# Fitting a nanobody to a bacterial four-helix bundle protein

This site on a bacterial four-helix bundle protein poses a mixed chemical problem. Its helices display leucines and alanines beside arginines and a lysine, so a binder must cover greasy surface while accommodating charges that prefer water. The binder here is a 119-residue nanobody.

Target sequence: MKNIAAEKSYAFAVKIVQLCRKTSDLHRESVLTRQLLRSGTSIGANVEEAIGGQSRRDFASKIGIAYKEARETHYWLRLLQDSGIIEEETARRYLEDCQELKRILAATLLTINGTRSR

Starting nanobody: EVQLLESGGGEVQPGGSLRLSCAASGFTFDDDMLSWYRQAPGKQREWVSVIFSDGWTLYAESVKGRFTISRDNAKNTLYLQMSSLRAEDTAVYYCAKVINRGFFFRFYWGQGTLVTVKP

Computed backbone of the complex, before any changes:
């Protein structure tokens, strides 16, 4: 089966790298850009680790980390938009893509973890 | 003390509709996800739908287009509007409050309400 989370999280990571390079070049902002780069690329890295795992617990754990990173990425994107470092229209598209990833990852976790009382 | 109480289940003919409610007490719906699950006889509990604190919704493929999740924060109540019901929708339906603890989700479950779609 195709893995939509892996495909979309990798595509998003590529877009984040491009955004971070452009932002760093134009505004010479490296501290916030570095945080966005780390969190935005970690989503896909953790999804890839989840796919390579051998247990349902390991898979759920790595997807949970990916979800946490997607939430952090959304925070950094909002901060860069609200501080004027990236344009509102540019930020909107990245925020939409990030929200889509959060939705996919949340649904994956709800499917996996909803069979347990915890 | 968190309590979740489902209601609205019953018997219905194929193609019919039902609206399930889940009243919450002892906690507010702030940064929580609210979800519906169902468990058919002899099967594992499966996810049906979720609504996020910002109003976003997601559905399992098997119910997409037929079920609508919603909530009323003022009444602390979660809803599931079910339409075009089929025999395979027969199950005990559970509402769940899902709390994101960073590395894992914590679930609080209701006791369930039975929906039976007559053949």
């Amino acid at each position: 089966m195709k893995n939509i989370a892996a495909e979309k999280s990798y595509a998003f990571a590529v877009k984040i790298v491009q955004l971070c390079r452009k932002t760093s070049d134009l505004h010479r902002e490296s501290v916030l850009t570095r945080q966005l780069l780390r969190s935005g690329t970690s989503i896909g890295a953790n999804v890839e680790e989840a796919i390579g795992g051998q247990s349902r617990r390991d898979f759920a754990s790595k997807i949970g980390i990916a979800y946490k990173e997607a939430r952090e990425t959304h925070y950094w994107l909002r901060l860069l938009q609200d501080s004027g470092i990236i344009e509102e229209e540019t930020a909107r598209r990245y925020l939409e893509d990030c929200q889509e990833l959060k939705r996919i990852l949340a649904a994956t976790l709800l499917t996996i973890n909803g069979t347990r009382s915890r | 003390e968190v309590q979740l109480l489902e209601s609205g289940g019953g018997e219905v003919q194929p193609g019919g509709s039902l609206r399930l409610s889940c009243a919450a007490s002892g906690f507010t719906f702030d940064d929580d996800m609210l979800s519906w699950y169902r468990q058919a006889p002899g099967k594992q509990r499966e996810w049906v739908s979720v609504i996020f604190s910002d109003g976003w919704t997601l559905y399992a493929e098997s119910v997409k287009g037929r079920f609508t999740i919603s909530r009323d924060n003022a009444k602390n109540t979660l809803y599931l509007q079910m339409s075009s019901l089929r025999a395979e929708d027969t199950a005990v339906y559970y509402c769940a409050k899902v709390i994101n603890r960073g590395f894992f989700f914590r679930f609080y479950w209701g006791q369930g309400t039975l929906v039976t779609v007559k053949p």

All structures and binding effects are computed, and would need experiments to confirm them. Numbering runs sequentially along each chain, not by an antibody scheme. Each step compares one nanobody mutation with the baseline, the best design so far.

## Asn100Asp

Problem: Does Asn100Asp, in the CDR3 loop, improve or worsen binding?

Solution: It greatly improves predicted binding and becomes the baseline. Asparagine only rests against target Tyr67. Aspartate, similar in size but negative, keeps that contact, hydrogen-bonds to the tyrosine and forms a salt bridge with target Arg71. These bonds probably drive the gain, although binder Arg45 and Trp47 also pick up contacts.

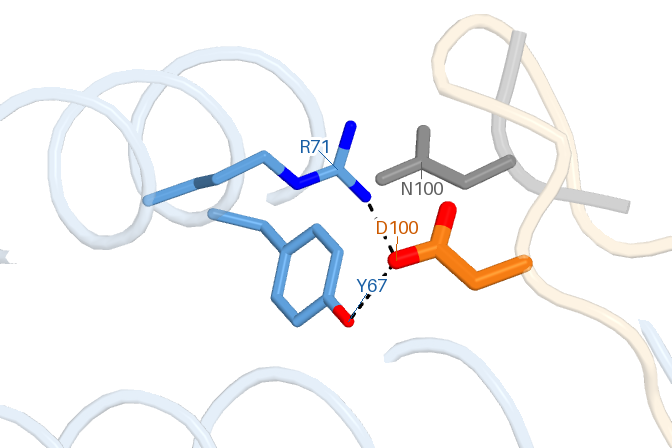
Asn100Asp, with the old side chain gray, the new one orange, and target Tyr67 and Arg71 blue. Only one of the repeated predictions is pictured each time, with dashes for its possible hydrogen bonds; the text follows the consensus of the predictions, so the two can differ.

## Asp100Tyr

Problem: What's the binding verdict on Asp100Tyr?

Solution: Indifferent: no real change is predicted, so Asp100 stays. Tyrosine gives up the hydrogen bond and salt bridge but lies against target Tyr67, Lys68 and Arg71. Broader packing may compensate for the lost charge pair.

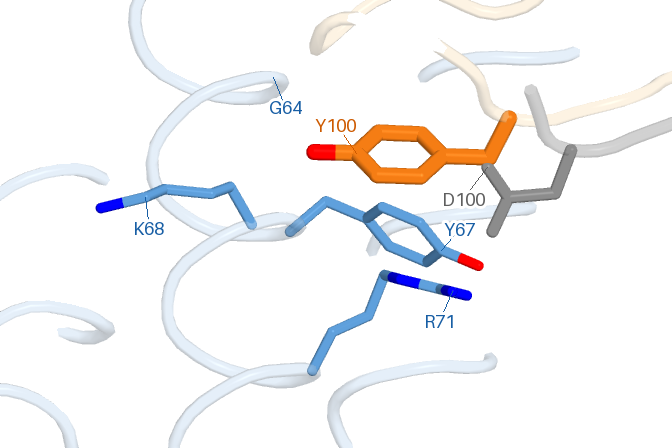
Asp100Tyr beside target Tyr67, Lys68 and Arg71.

## Phe103Thr

Problem: Does Phe103Thr in CDR3 strengthen, weaken or preserve binding?

Solution: It preserves it, by this estimate, and the baseline stands. The baseline's phenylalanine has no stable partner, while threonine touches target Lys68. The ring apparently contributes little.

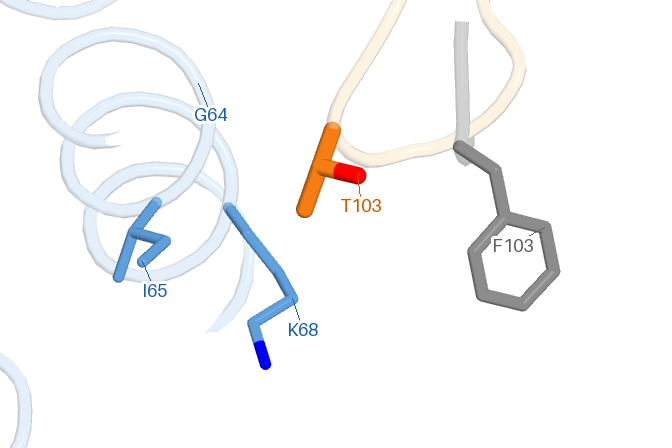
Phe103Thr near target Gly64, Ile65 and Lys68.

## Phe105Met

Problem: Would a Phe105Met variant lose grip on the target?

Solution: Yes, its grip is predicted to loosen. This CDR3 ring spans target Tyr67, Ala106, Leu109 and Leu110, whereas methionine reaches only Leu109. Binder Asp100 also loses its hydrogen bond. A flexible chain seems a poor substitute for a broad, flat ring.

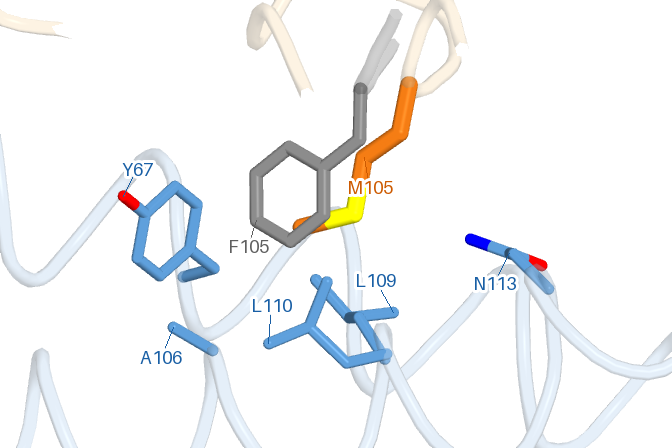
Phe105Met among target Tyr67, Ala106, Leu109 and Leu110.

## Asp100Lys

Problem: Hypothetically, would Asp100Lys make this binder worse or better?

Solution: Far worse, by prediction. The variant cannot be placed reliably on the target, so its contacts are unknown. A plausible cause is repulsion between lysine and target Arg71, the aspartate's salt-bridge partner.

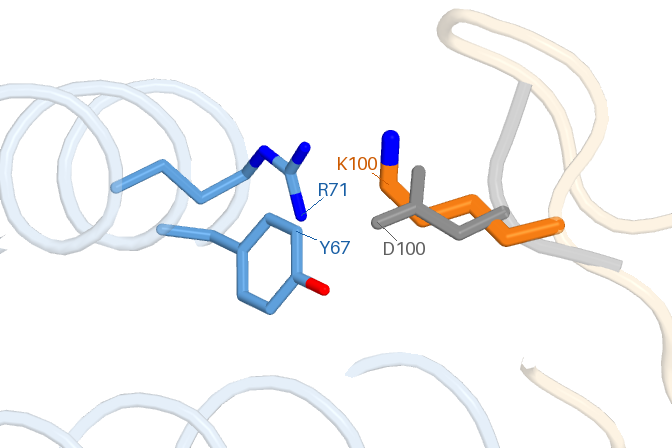
Asp100Lys with target Tyr67 and Arg71.

## Phe105Leu

Problem: Does Phe105Leu improve or worsen binding?

Solution: It worsens predicted binding. Leucine keeps target Leu109 and Leu110 but misses Tyr67 and Ala106, suggesting that greasiness is insufficient without the ring's reach.

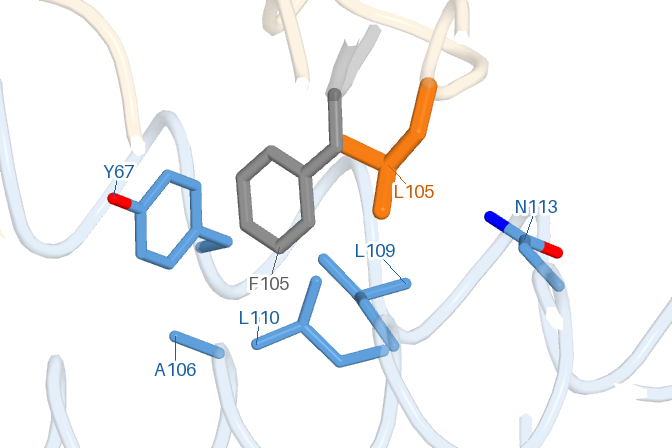
Phe105Leu among target Tyr67, Ala106, Leu109 and Leu110.

## Asp54His

Problem: What's the verdict on Asp54His, in the CDR2 loop?

Solution: Unfavorable: weaker binding is expected. Aspartate forms a salt bridge with target Arg103, while the largely uncharged histidine finds no lasting contact. Losing that charge pair is the likely cost.

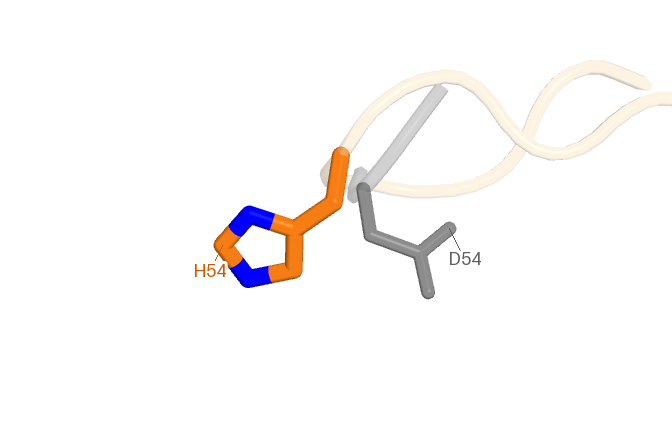
Asp54His, with the old binder overlaid on the new pose and no target residue near enough to draw.

## Phe105Pro

Problem: Is Phe105Pro likely to strengthen, weaken or preserve binding?

Solution: It weakens it severely, by this estimate. No trustworthy bound arrangement emerges. Proline removes the ring that covers the target's hydrophobic patch and also restricts the backbone, which may distort CDR3.

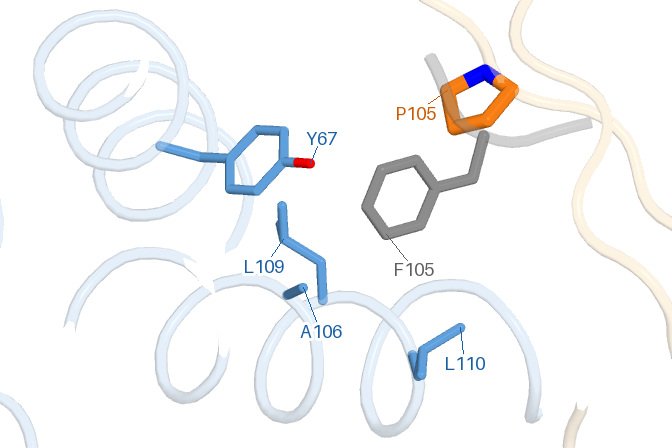
Phe105Pro overlaid on the baseline's pose, with target Tyr67, Ala106, Leu109 and Leu110.

## Phe105His

Problem: If Phe105His were made, would the nanobody lose grip?

Solution: Yes, its modelled grip loosens, and Phe105 stays. Like leucine, histidine retains target Leu109 and Leu110 but loses Tyr67 and Ala106. Its ring is flat, but probably too small and polar for this patch.

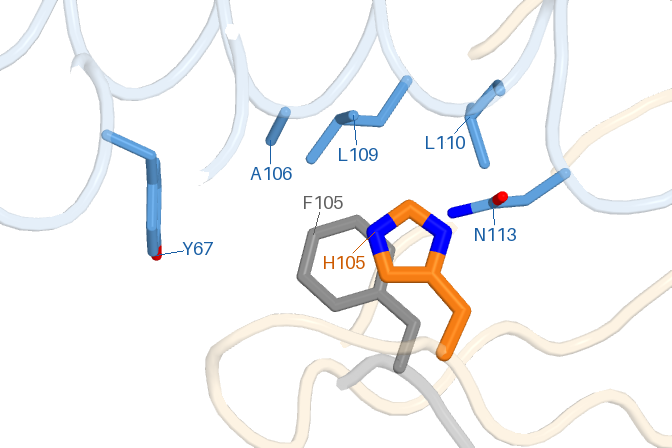
Phe105His among target Tyr67, Ala106, Leu109 and Leu110.

## Gly102Glu

Problem: Would Gly102Glu in CDR3 make binding worse or better?

Solution: Worse, as computed. Glycine only grazes target Lys68 and Arg71, and glutamate merely brushes Lys68, forming no salt bridge. These contacts do not explain the loss, though the loop may need glycine's flexibility.

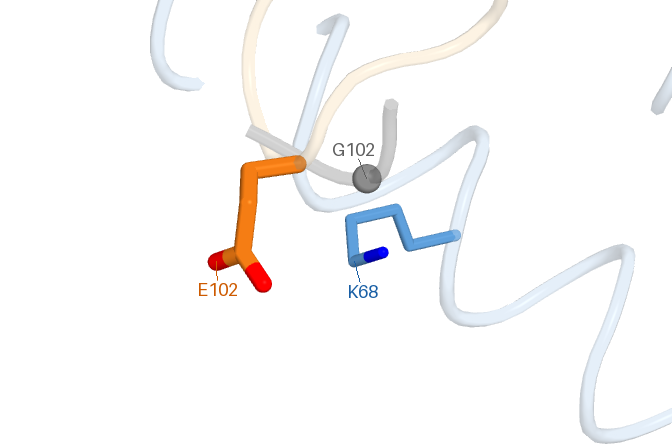
Gly102Glu near target Lys68, with the old binder overlaid on the new pose.

## Leu58Asp

Problem: Does Leu58Asp in CDR2 improve or worsen binding?

Solution: Neither; the prediction is neutral, and Leu58 stays. Leucine leans on target Arg103, whereas aspartate touches target Ala107 without pairing with the arginine. One contact appears to replace the other.

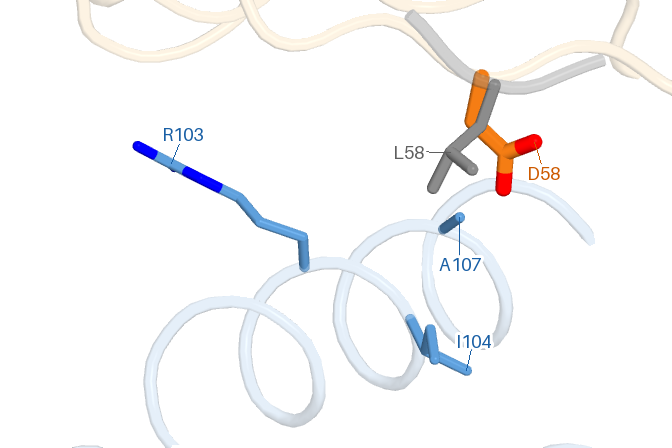
Leu58Asp beside target Arg103, Ile104 and Ala107.

## Phe107Met

Problem: What's the binding verdict on Phe107Met in CDR3?

Solution: Indifferent: predicted binding hardly changes, so the baseline holds. Phenylalanine covers target Leu110, Asn113 and Gly114, while methionine keeps only Leu110. That hydrophobic contact may be the one that matters most.

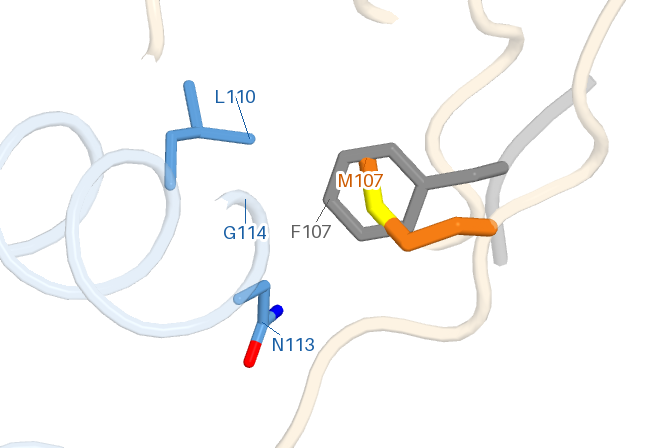
Phe107Met beside target Leu110, Asn113 and Gly114.

## Trp56Glu

Problem: Does Trp56Glu in CDR2 strengthen, weaken or preserve binding?

Solution: It preserves it, by this estimate, and is not carried forward. Both side chains lie against target Arg103, and glutamate adds a salt bridge to it. The cost of drawing charges out of water may cancel that attraction.

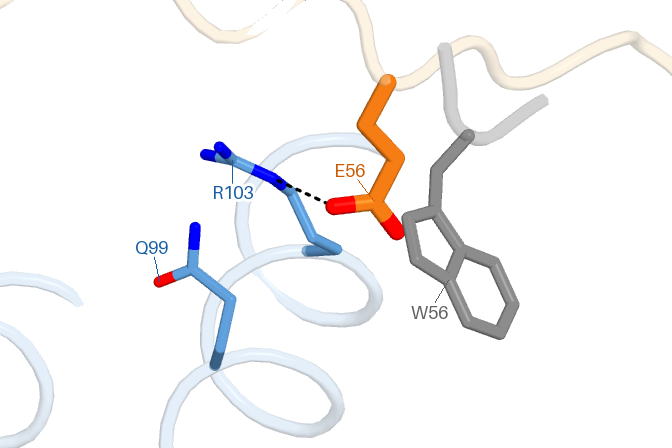
Trp56Glu near target Gln99 and Arg103.

## Val98Tyr

Problem: Would Val98Tyr in CDR3 cost the nanobody its grip?

Solution: Yes, its grip is expected to loosen sharply. Valine sits against target Leu110. Tyrosine keeps that contact, reaches target Leu109 and hydrogen-bonds to target Asn113. However, binder Trp47 loses target Ala107, binder Phe105 loses target Ala106, and binder Arg45 loses a hydrogen bond. The bulky ring probably disturbs the surrounding fit.

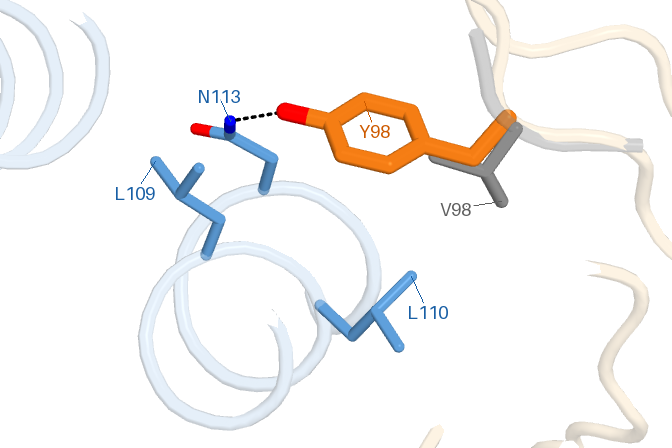
Val98Tyr with target Leu109, Leu110 and Asn113, the old binder overlaid on the new pose.

## Phe107Asn

Problem: Hypothetically, would Phe107Asn make this binder worse or better?

Solution: Worse, by prediction. Asparagine hydrogen-bonds to target Asn113 but gives up the ring's packing, including that against target Leu110. Since methionine keeps Leu110 and is tolerated, nonpolar cover seems more valuable here than the new bond.

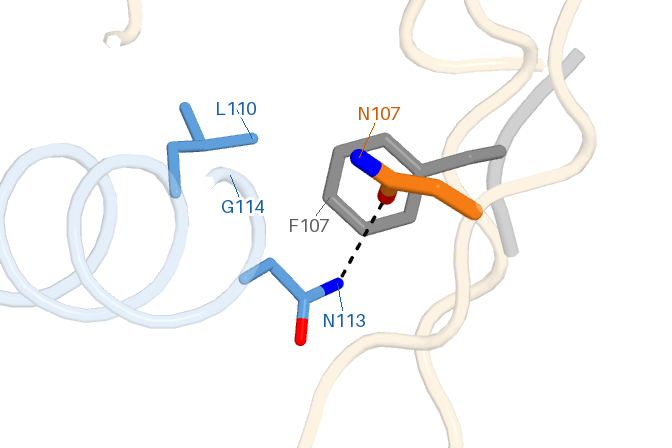
Phe107Asn beside target Leu110, Asn113 and Gly114.

## Trp56Val

Problem: Does Trp56Val improve or worsen binding?

Solution: It improves predicted binding and becomes the baseline. Valine rests against target Arg103 as tryptophan does, while binder Trp47 loses touch with target Thr111. The contacts do not explain the gain, though they suggest the large ring is dispensable.

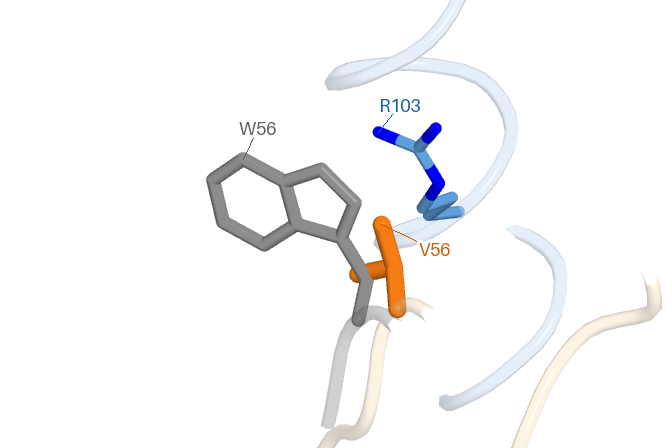
Trp56Val beside target Arg103.

## Asn100Asp and Trp56Val together

The best design carries these two mutations. It is predicted to bind far better than the starting nanobody, with moderate confidence in the modelled interface.

Final nanobody: EVQLLESGGGEVQPGGSLRLSCAASGFTFDDDMLSWYRQAPGKQREWVSVIFSDGVTLYAESVKGRFTISRDNAKNTLYLQMSSLRAEDTAVYYCAKVIDRGFFFRFYWGQGTLVTVKP

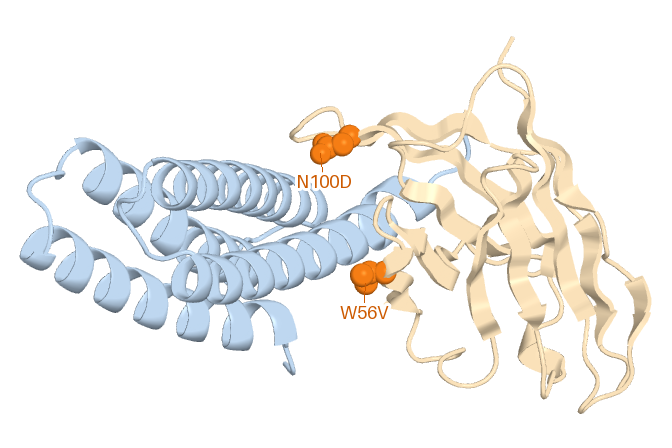
The final complex, with the target pale blue, the binder pale orange, and the Asn100Asp and Trp56Val side chains as orange spheres.

## What does this target want from a binder?

The predictions favor close hydrophobic cover around target Leu110, supplied by binder Trp47, Val50, Val98, Phe105 and Phe107. Position 105 prefers phenylalanine to every replacement tried, 98 prefers compact valine to tyrosine, and 107 accepts phenylalanine or methionine. The binder's framework residues Tyr37 and Arg45 add hydrogen bonds to the target backbone, though no step tests them.

Around this patch, the predictions favor engaging the target's arginines. Binder Asp54 pairs with target Arg103, and position 100 meets target Tyr67 and Arg71 about equally well with aspartate or tyrosine. Valine is the best residue tried at binder position 56, while 58 and 103 tolerate the polar replacements tested.

In the binder, the predictions argue against lysine at 100, proline at 105, tyrosine's bulk at 98, asparagine at 107 and histidine at 54. They also discourage adding acid simply because the target is basic nearby: it brings no gain at 56 or 58, and a loss in place of Gly102.